Antibody Fv mutations at a helix and loop site on a bacterial phosphatase domain

Covering a surface that mixes leucines with glutamines and charged residues poses a chemical problem: burying nonpolar groups is favorable, but burying polar ones is costly unless they find partners. The target presenting this surface is the phosphotyrosine protein phosphatase I domain-containing protein from Sphingobacteriales bacterium UPWRP_1. All structures and binding outcomes here come from prediction, and none is measured.

Target: MQHETPASVNLLFVCMGNTCRSPMAAAFARKLLGKGATVQSAGIAVTAIMPSLQAVKALQLIYKTDISAHCPRPVQEFALDGFTHIIALDSYVMTFLADRYPVIASKLYAWNIADPYGGNEAEYADCAAQILQRLQLWCAETGLLPAP

Starting Fv: VH: EVQLVESGPALVKPTQTLTLTCSFSGFSLSTVGVGVSWIRQPPGKALEWLALIFQLVINTYITYSSSLKTRLTISKDTSKSQVVLTMTNMDPVDTATYYCARVTTPSGKGHFGMDLWGRGTLVTVSS VL: QPVLTQPPSASGTPGQRVTISCSGSSSNFGNYSISWYQQVPGTAPKLLIYGNNKRLSGVPDRFSGSKSATSASLAISGLQSEDEADYYCAARDKTVPLYWVFGGGTKLTVL

Computed backbone of the complex, before any changes:
């Protein structure tokens, strides 16, 4: 029996509530990186028990990807040492993580993805598209995907 | 073997639209992680980066200089190995040598640069 | 957008070591990826250094790059007459995808 070990790449995506941006990013990363990575998501201020309906709808209808079973989790539940890359979806989350967990600074990355909360279906779809584009660029820039 | 060559008009009148073509060989814009940038240099002045078109896994990434983005459009024709830059509403201050350059990661490990440049084409904007 | 400042000129004699600086106007300079380009007058620029300190294949090892939290430097050891050129730093913010800004350039004269 052969075992594939993706232990070289362990990703954590972090946003505010873990209901929209970070679960969408995690779902895209699983598809893009496949067995090459272990991927999770978390929030710095979790108050909900399920993902945003608009995020679920956007990913299912446009990208045929189901995140409806996702359960938001606070970042405090994770052993951050175990991740190789930790991605803050915006600068506020980046600042929070860097201040609270200085030991992870060398593996911490920031994106600039606006929170679509309170927006319409088009704004959630645009958020999903922005995340997917940024993920691909980030993977290229960090060498997680083969360069030519 | 790898080459880029810029072509387009040498003279453009104010308010006209400039169209420049970068024809290249020895690489493909269908290759993930490869792109083409445009850069200009007014006579005797510094280099100014203008735009990028870059191949991703799923789609193409395009970005522009923030100060010029409303005037610039970049596109590619992969089958012809060409990139086209269009710049609207030309003004005498846009007189410059325009370069196209390949964007790659020479190490293969995520550090990108403009690693090969064309010879440039001078565009003069004058009545 | 960052503003990159270079001295407008530098000089040295053959065999000397010359350093060209590049400093940013932003407190976020530490996140920049710095590259260096050489432009012999009348020719297109050539990439020398990328990723702060990585030499492009074919560039002599007397060219080196370094970077601190507030500035970057191109060093040329064993200066030769053929090194007379304009030198540009360019910055790419690691958090801003594939977007470059050039410094104003430094004219290096070999005496």
């Amino acid at each position: 029996m052969q075992h594939e070990t993706p232990a070289s790449v362990n990703l954590l995506f972090v946003c505010m509530g873990n209901t929209c941006r970070s679960p969408m990013a995690a779902a895209f990363a699983r598809k893009l990186l496949g067995k090459g990575a272990t991927v999770q998501s978390a929030g710095i201020a979790v108050t909900a028990i399920m993902p945003s309906l608009q995020a679920v709808k956007a990913l299912q209808l446009i990208y045929k990807t189901d995140i409806s079973a996702h359960c938001p989790r606070p970042v405090q539940e994770f052993a951050l040492d175990g991740f190789t890359h930790i991605i803050a979806l915006d600068s506020y989350v980046m600042t929070f993580l860097a201040d609270r967990y200085p030991v992870i600074a060398s593996k911490l990355y920031a994106w600039n993805i606006a929170d679509p909360y309170g927006g319409n279906e088009a704004e959630y779809a645009d958020c999903a598209a922005q995340i997917l584009q940024r993920l691909q660029l980030w993977c290229a820039e960090t060498g997680l995907l083969p360069a030519p | 073997e790898v080459q880029l060559v810029e072509s387009g008009p040498a003279l453009v009148k104010p308010t006209q639209t400039l169209t420049l073509t970068c024809s290249f060989s020895g690489f493909s814009l269908s290759t993930v992680g490869v792109g083409v940038s445009w850069i200009r240099q007014p006579p005797g002045k510094a280099l100014e980066w203008l735009a990028l078109i870059f191949q991703l896994v799923i789609n193409t990434y395009i970005t522009y200089s923030s100060s010029l983005k409303t005037r610039l459009t970049i596109s590619k024709d992969t089958s012809k190995s060409q990139v086209v830059l269009t710049m609207t509403n030309m003004d005498p201050v846009d007189t410059a040598t325009y370069y196209c350059a390949r964007v790659t990661t020479p190490s293969g490990k995520g550090h990108f640069g403009m690693d090969l440049w064309g010879r440039g084409t001078l565009v003069t904007v004058s009545s | 957008q960052p503003v990159l400042t270079q001295p407008p000129s530098a000089s040295g004699t053959p065999g000397q070591r010359v350093t060209i600086s590049c400093s940013g106007s932003s407190s976020n300079f530490g996140n920049y990826s710095i590259s260096w380009y050489q432009q012999v007058p009348g020719t297109a620029p050539k990439l020398l250094i990328y990723g702060n300190n990585k030499r492009l294949s074919g560039v002599p090892d007397r060219f080196s790059g370094s970077k601190s939290a507030t500035s970057a430097s191109l060093a040329i050891s064993g200066l030769q007459s053929e090194d007379e050129a304009d030198y540009y730093c360019a910055a790419r913010d690691k958090t801003v995808p594939l977007y470059w800004v050039f410094g104003g350039g430094t004219k290096l004269t070999v005496l």

Numbering is sequential along each chain, not by an antibody scheme. Binder residues are marked VH or VL, and unmarked residues belong to the target. The starting Fv mainly engages the target helix spanning Leu132 to Thr142, using CDR-H2, CDR-H3 and CDR-L3. Each mutant is made from, and compared with, the best design so far, called the incumbent.

(1) VH G110L changes a CDR-H3 glycine that grazes target Ala140, Glu141 and Gly143, and VL R92L removes a CDR-L3 salt bridge to Glu141. Predicted affinity for the target worsens greatly. No reliable complex emerges. Leaving Glu141 without its counter-charge is a plausible cause, although the two mutations are not separated.

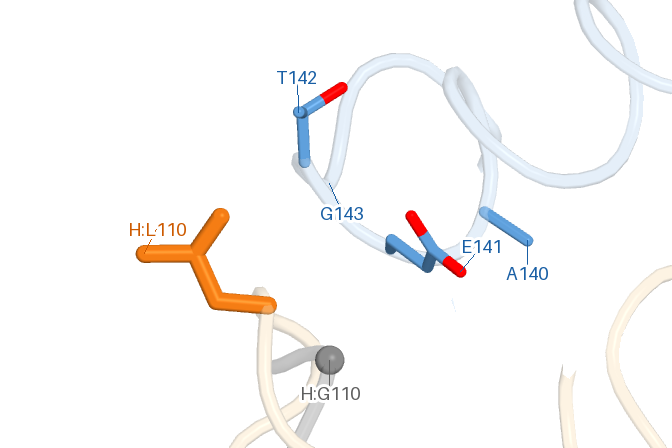
VH G110L near target Ala140, Glu141, Thr142 and Gly143, with the old residue gray, the new one orange and the target's residues blue. The close-ups each come from a single predicted structure, whose polar contacts are dashed; the text follows the consensus of the predictions, so the two can differ.

(2) VH L56M alters a CDR-H2 leucine resting on target Gln136 and Leu137, and VH F112W enlarges a CDR-H3 ring lying against Ala140 and Glu141. This form is predicted to grip the target far less tightly. Its placement is uncertain, and either the flexible methionine or the wider indole may fit the helix poorly.

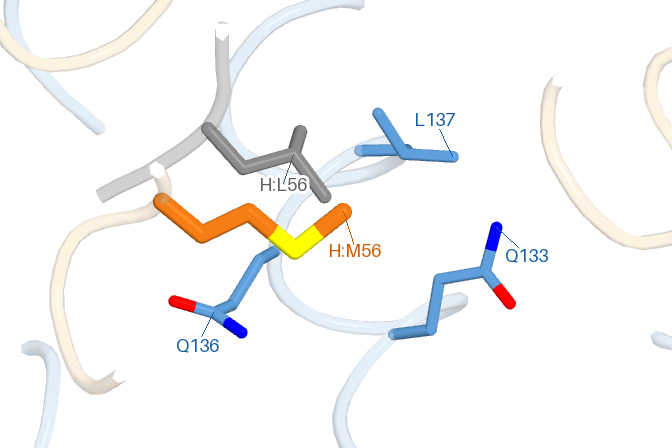
VH L56M beside target Gln133, Gln136 and Leu137.

(3) VH L56P replaces the same leucine, while VH G108R replaces a CDR-H3 glycine that brushes target Ala147. With these mutations, modelled affinity falls sharply. No dependable contacts can be read, but proline would shorten the packing side chain and could distort CDR-H2.

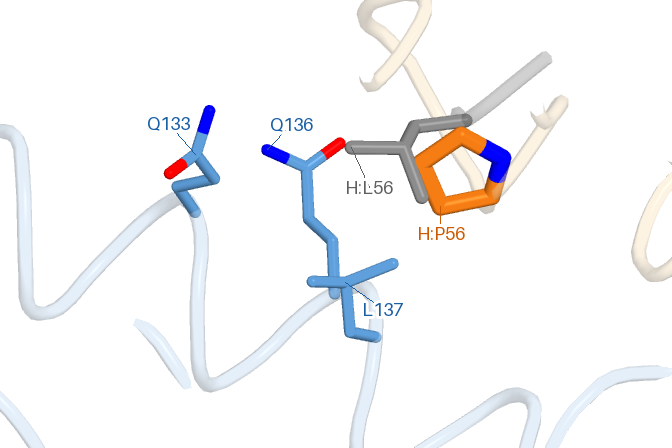
VH L56P with target Gln133, Gln136 and Leu137.

(4) VH L56E and VH N59D put acids in place of that leucine and of an asparagine hydrogen-bonded to target Gln136. Computed affinity worsens greatly. The binding mode is unresolved. A carboxylate beside Leu137 is probably costly to bury, and aspartate lacks the amide donor of asparagine.

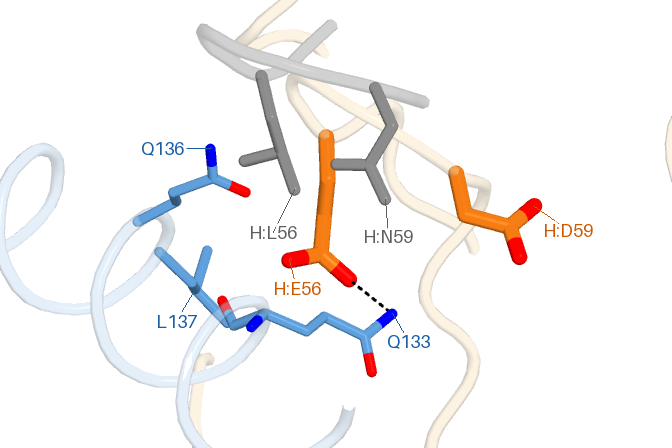
VH L56E and N59D near target Gln133, Gln136 and Leu137.

(5) VH T105I changes a CDR-H3 residue with no consistent target contact, and VL L98I changes a CDR-L3 residue that skims target Leu137 and Glu141. The mutant is expected to hold the target far more loosely. It has no well-defined bound position, and the sparse original contacts do not explain so large a loss.

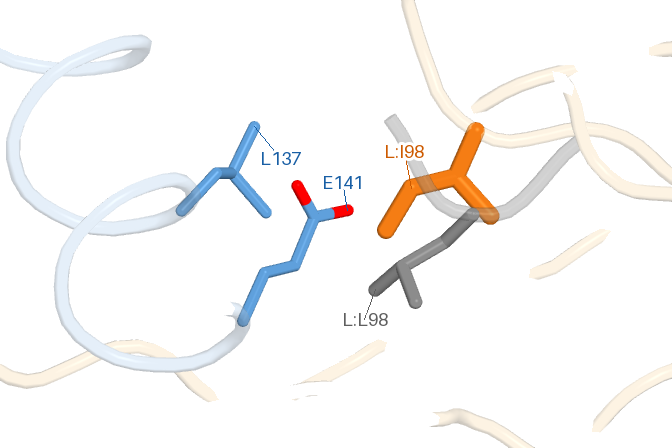
VL L98I overlaid on the incumbent's pose, with target Leu137 and Glu141.

(6) VH V57L lengthens a CDR-H2 valine that meets target Leu32 and hydrogen-bonds through its backbone to Gln136. Through this single mutation, predicted affinity falls. The complex is no longer reliably modelled. The longer side chain may crowd Leu32 and displace the backbone bond.

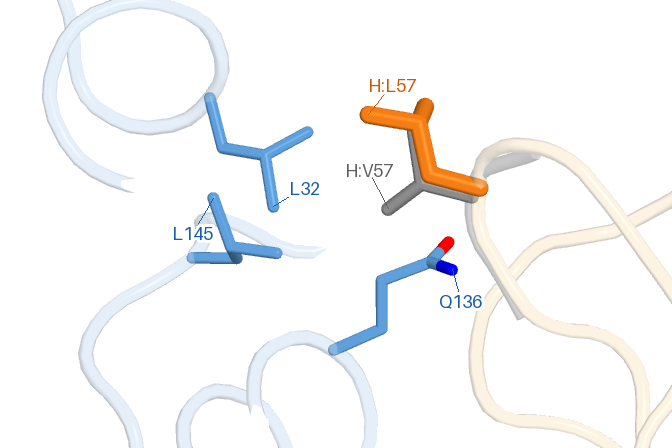
VH V57L among target Leu32, Gln136 and Leu145.

(7) VH F112W enlarges the ring on target Ala140 and Glu141, and VL R92H replaces the arginine paired with Glu141. Modelled affinity worsens greatly. No trustworthy arrangement results. Histidine, short and mostly neutral, probably cannot sustain the salt bridge, though the tryptophan may also contribute.

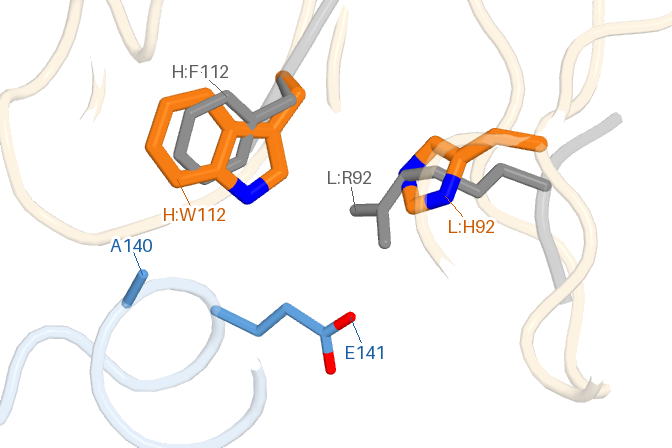
VH F112W and VL R92H beside target Ala140 and Glu141.

(8) In CDR-H2, VH I58V trims a residue lying against target Leu132 and Gln136, and VH Y61M replaces a ring resting on Gln133 and Leu137. This form is predicted to grip more tightly and becomes the incumbent. VH Val58 retains only the backbone hydrogen bond to Gln136, while VH Met61 keeps the tyrosine's partners. The Fv shifts, bringing VH Phe54 onto Ala140 and VH Val57 onto Gln136 and Pro146, and easing VL Pro97 off Leu137. Reseating may explain the gain, which cannot be assigned to either mutation alone.

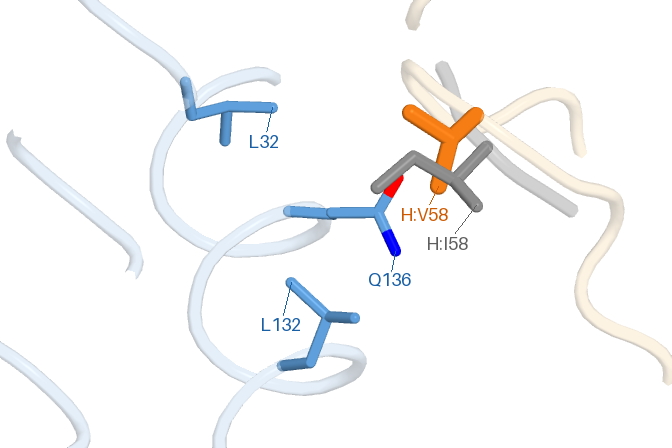
VH I58V near target Leu32, Leu132 and Gln136.

(9) VH F112W changes the ring that now covers target Leu137, Ala140 and Glu141, and VL K94R changes a CDR-L3 lysine whose backbone hydrogen-bonds to Arg134. With this pair, expected affinity drops steeply. The Fv cannot be placed with confidence. Because arginine preserves both charge and backbone, the tryptophan is the likelier cause.

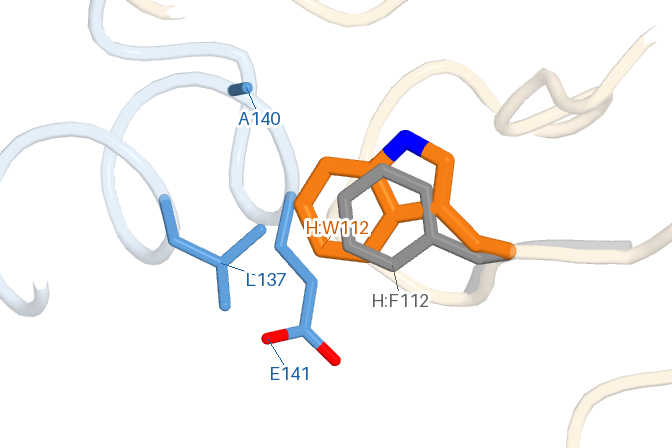
VH F112W overlaid on the incumbent's pose, with target Leu137, Ala140 and Glu141.

(10) VH H111Y replaces a CDR-H3 histidine that has no persistent contact with the target. Predicted affinity worsens greatly. The bound geometry is undetermined, and direct contacts offer no explanation. The histidine may help shape the loop carrying VH Phe112.

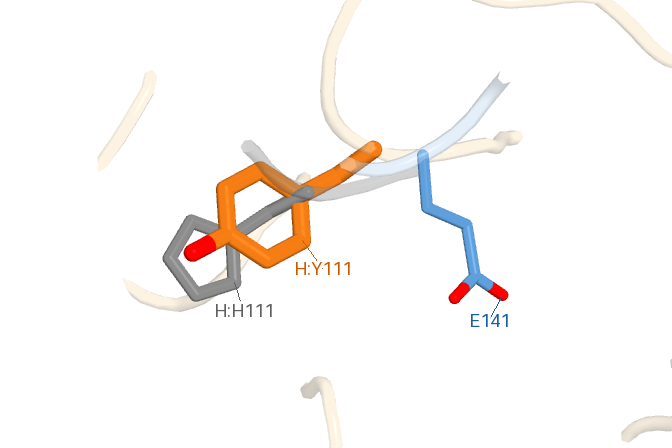
VH H111Y with target Glu141.

(11) VH V58F enlarges the valine whose backbone bonds to target Gln136, and VH M61Y restores tyrosine over Gln133 and Leu137. This form is predicted to grip about as tightly, so the incumbent stays. VH Phe58 keeps the backbone bond and reaches Leu32, Leu132 and Gln136, while VH Tyr61 keeps the methionine's partners. As the Fv shifts, VH Thr31 meets Pro148, VL Pro97 meets Leu137 and the VL Leu98 backbone bonds to Glu141. However, VH Phe54 leaves Leu137 and Ala140, and VH Val57 loses its packing against Gln136, so gains and losses appear to cancel.

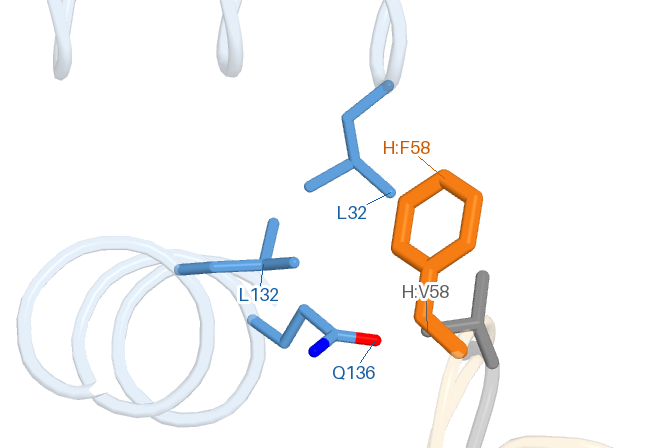
VH V58F near target Leu32, Leu132 and Gln136.

(12) VH F112L removes the ring over target Leu137, Ala140 and Glu141, and VL V96I extends a CDR-L3 valine in glancing contact with Asn112, Arg134 and Leu137. With these changes, computed affinity falls sharply. No credible complex forms in the model. Leucine may be unable to replace the broad face of phenylalanine, although the VL mutation could share responsibility.

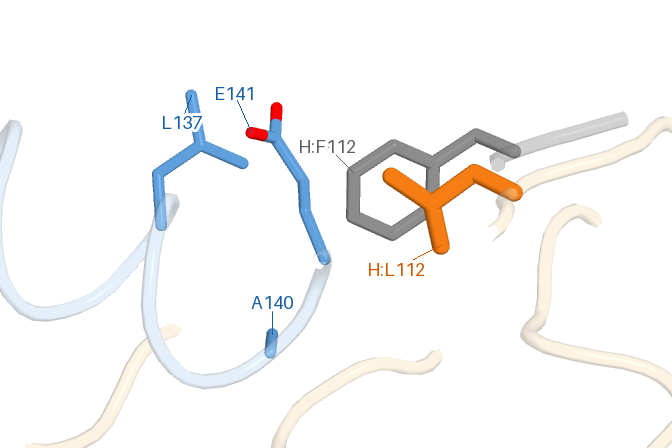
VH F112L beside target Leu137, Ala140 and Glu141.

(13) VH G110P replaces a glycine that now shares a main-chain hydrogen bond with target Glu141, and VH F112W again enlarges the nearby ring on the helix. Expected affinity worsens greatly. The docking is unreliable. Proline has no backbone NH and restricts the loop, while the recurring losses with tryptophan suggest that it too is unfavorable.

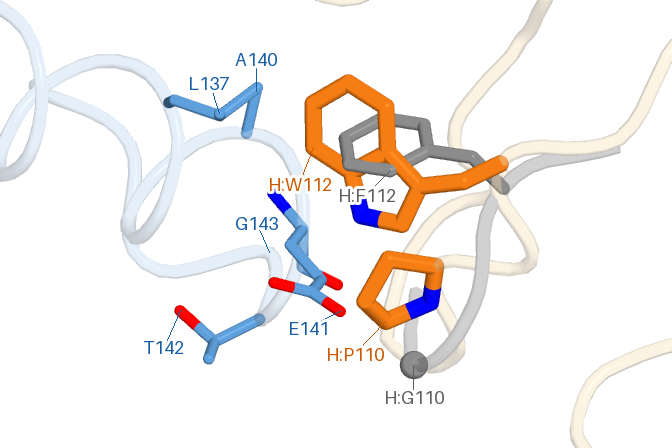
VH G110P and F112W overlaid on the incumbent's pose, with target Leu137 and Ala140 through Gly143.

(14) VL L98E puts an acid in place of a leucine now seated against target Leu137. This form is predicted to grip far less tightly. No clear interface remains. Glutamate probably sacrifices nonpolar packing and may be repelled by nearby Glu141.

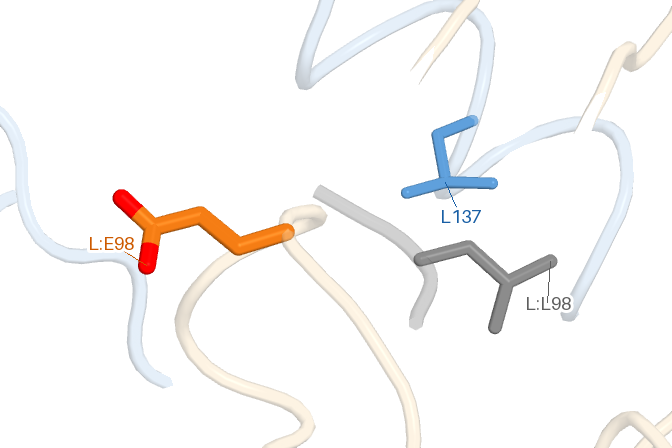
VL L98E overlaid on the incumbent's pose, with target Leu137.

(15) VL P97D puts an acid in place of a CDR-L3 proline that only grazes target Gln133 and Leu137. Through this mutation, predicted affinity rises greatly, and the mutant becomes the incumbent. VL Asp97 hydrogen-bonds to Gln133 and forms a salt bridge with Arg134, the likely source of the gain. VH Asn59 also bonds to Gln133 and the VL Thr95 backbone to Arg134. VH Val57 trades packing on Gln136 and Pro146 for Leu145, and VH Phe54 leaves Ala140.

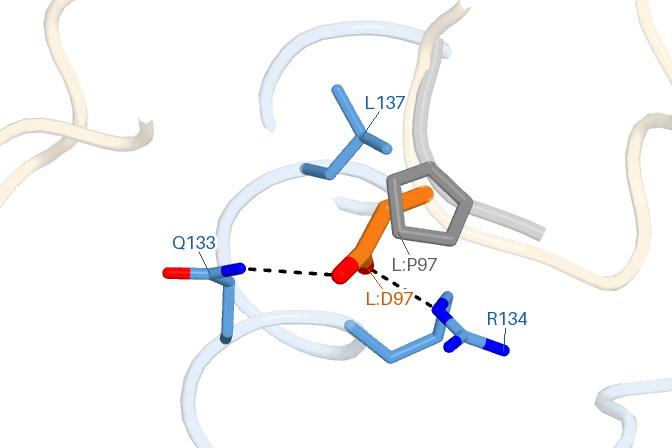
VL P97D with target Gln133, Arg134 and Leu137.

(16) VH G33F adds a ring to a CDR-H1 position that scarcely reaches target Ala140, and VH G110K replaces the glycine bonded to the Glu141 backbone. Modelled affinity improves, and both mutations are kept. VH Phe33 lies against Gln136, Ala140, Leu145, Pro146 and Ala147. VH Lys110 runs along Glu141, Thr142 and Gly143, with neither the earlier backbone bond nor a salt bridge. VH Thr31, VH Val58 and VH Thr105 gain packing on Pro148, Leu132 and Ala147 respectively, while VH Val57 loses Leu145. Wider coverage of the target's C-terminal loop probably helps, but the share of each mutation is unknown.

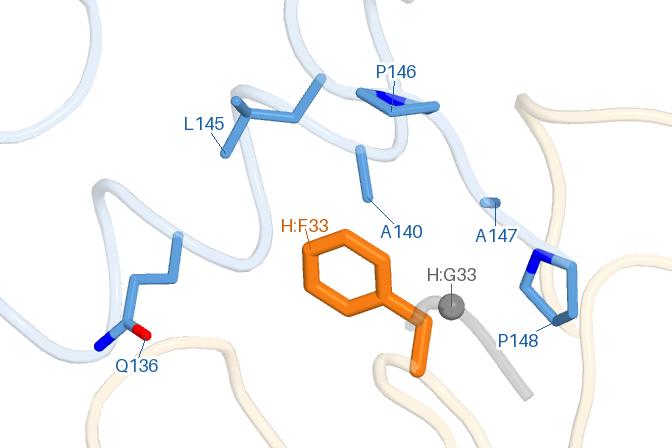
VH G33F among target Gln136, Ala140 and Leu145 through Pro148.

The best design carries VH G33F, I58V, Y61M and G110K with VL P97D. It is predicted to bind far better than the starting Fv, with a confidently modelled interface.

Final Fv: VH: EVQLVESGPALVKPTQTLTLTCSFSGFSLSTVFVGVSWIRQPPGKALEWLALIFQLVVNTMITYSSSLKTRLTISKDTSKSQVVLTMTNMDPVDTATYYCARVTTPSGKKHFGMDLWGRGTLVTVSS VL: QPVLTQPPSASGTPGQRVTISCSGSSSNFGNYSISWYQQVPGTAPKLLIYGNNKRLSGVPDRFSGSKSATSASLAISGLQSEDEADYYCAARDKTVDLYWVFGGGTKLTVL

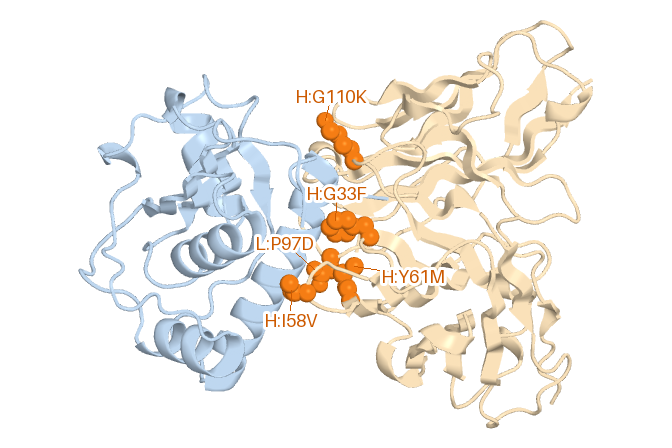
The whole final complex, with the target pale blue, the binder pale orange and side chains that differ from the start as orange spheres.

The predictions favor nonpolar cover over target Leu137, supplied by VH Phe54, VH Leu56, VH Met61, VH Phe112 and VL Leu98, with matched polar partners around it. The clearest gain comes from an acid at VL 97 facing Arg134 and Gln133. VL Arg92 pairs with Glu141, while VH Asn59 and the backbone at VH 57 and 58 satisfy Gln136. An aromatic ring at VH 33 together with lysine at VH 110 extends the interface over the C-terminal loop. VH 58 and 61 are more permissive, with valine and methionine faring about as well as phenylalanine and tyrosine.

The predictions disfavor an acid at VL 98, although one is favored at the adjacent position, as well as leucine at VH 57 and tyrosine at VH 111. Every mutant replacing VH Leu56, VH Phe112 or VL Arg92 is also predicted to bind far more weakly. Each of those carries a second mutation, so retaining these three residues is a prudent inference.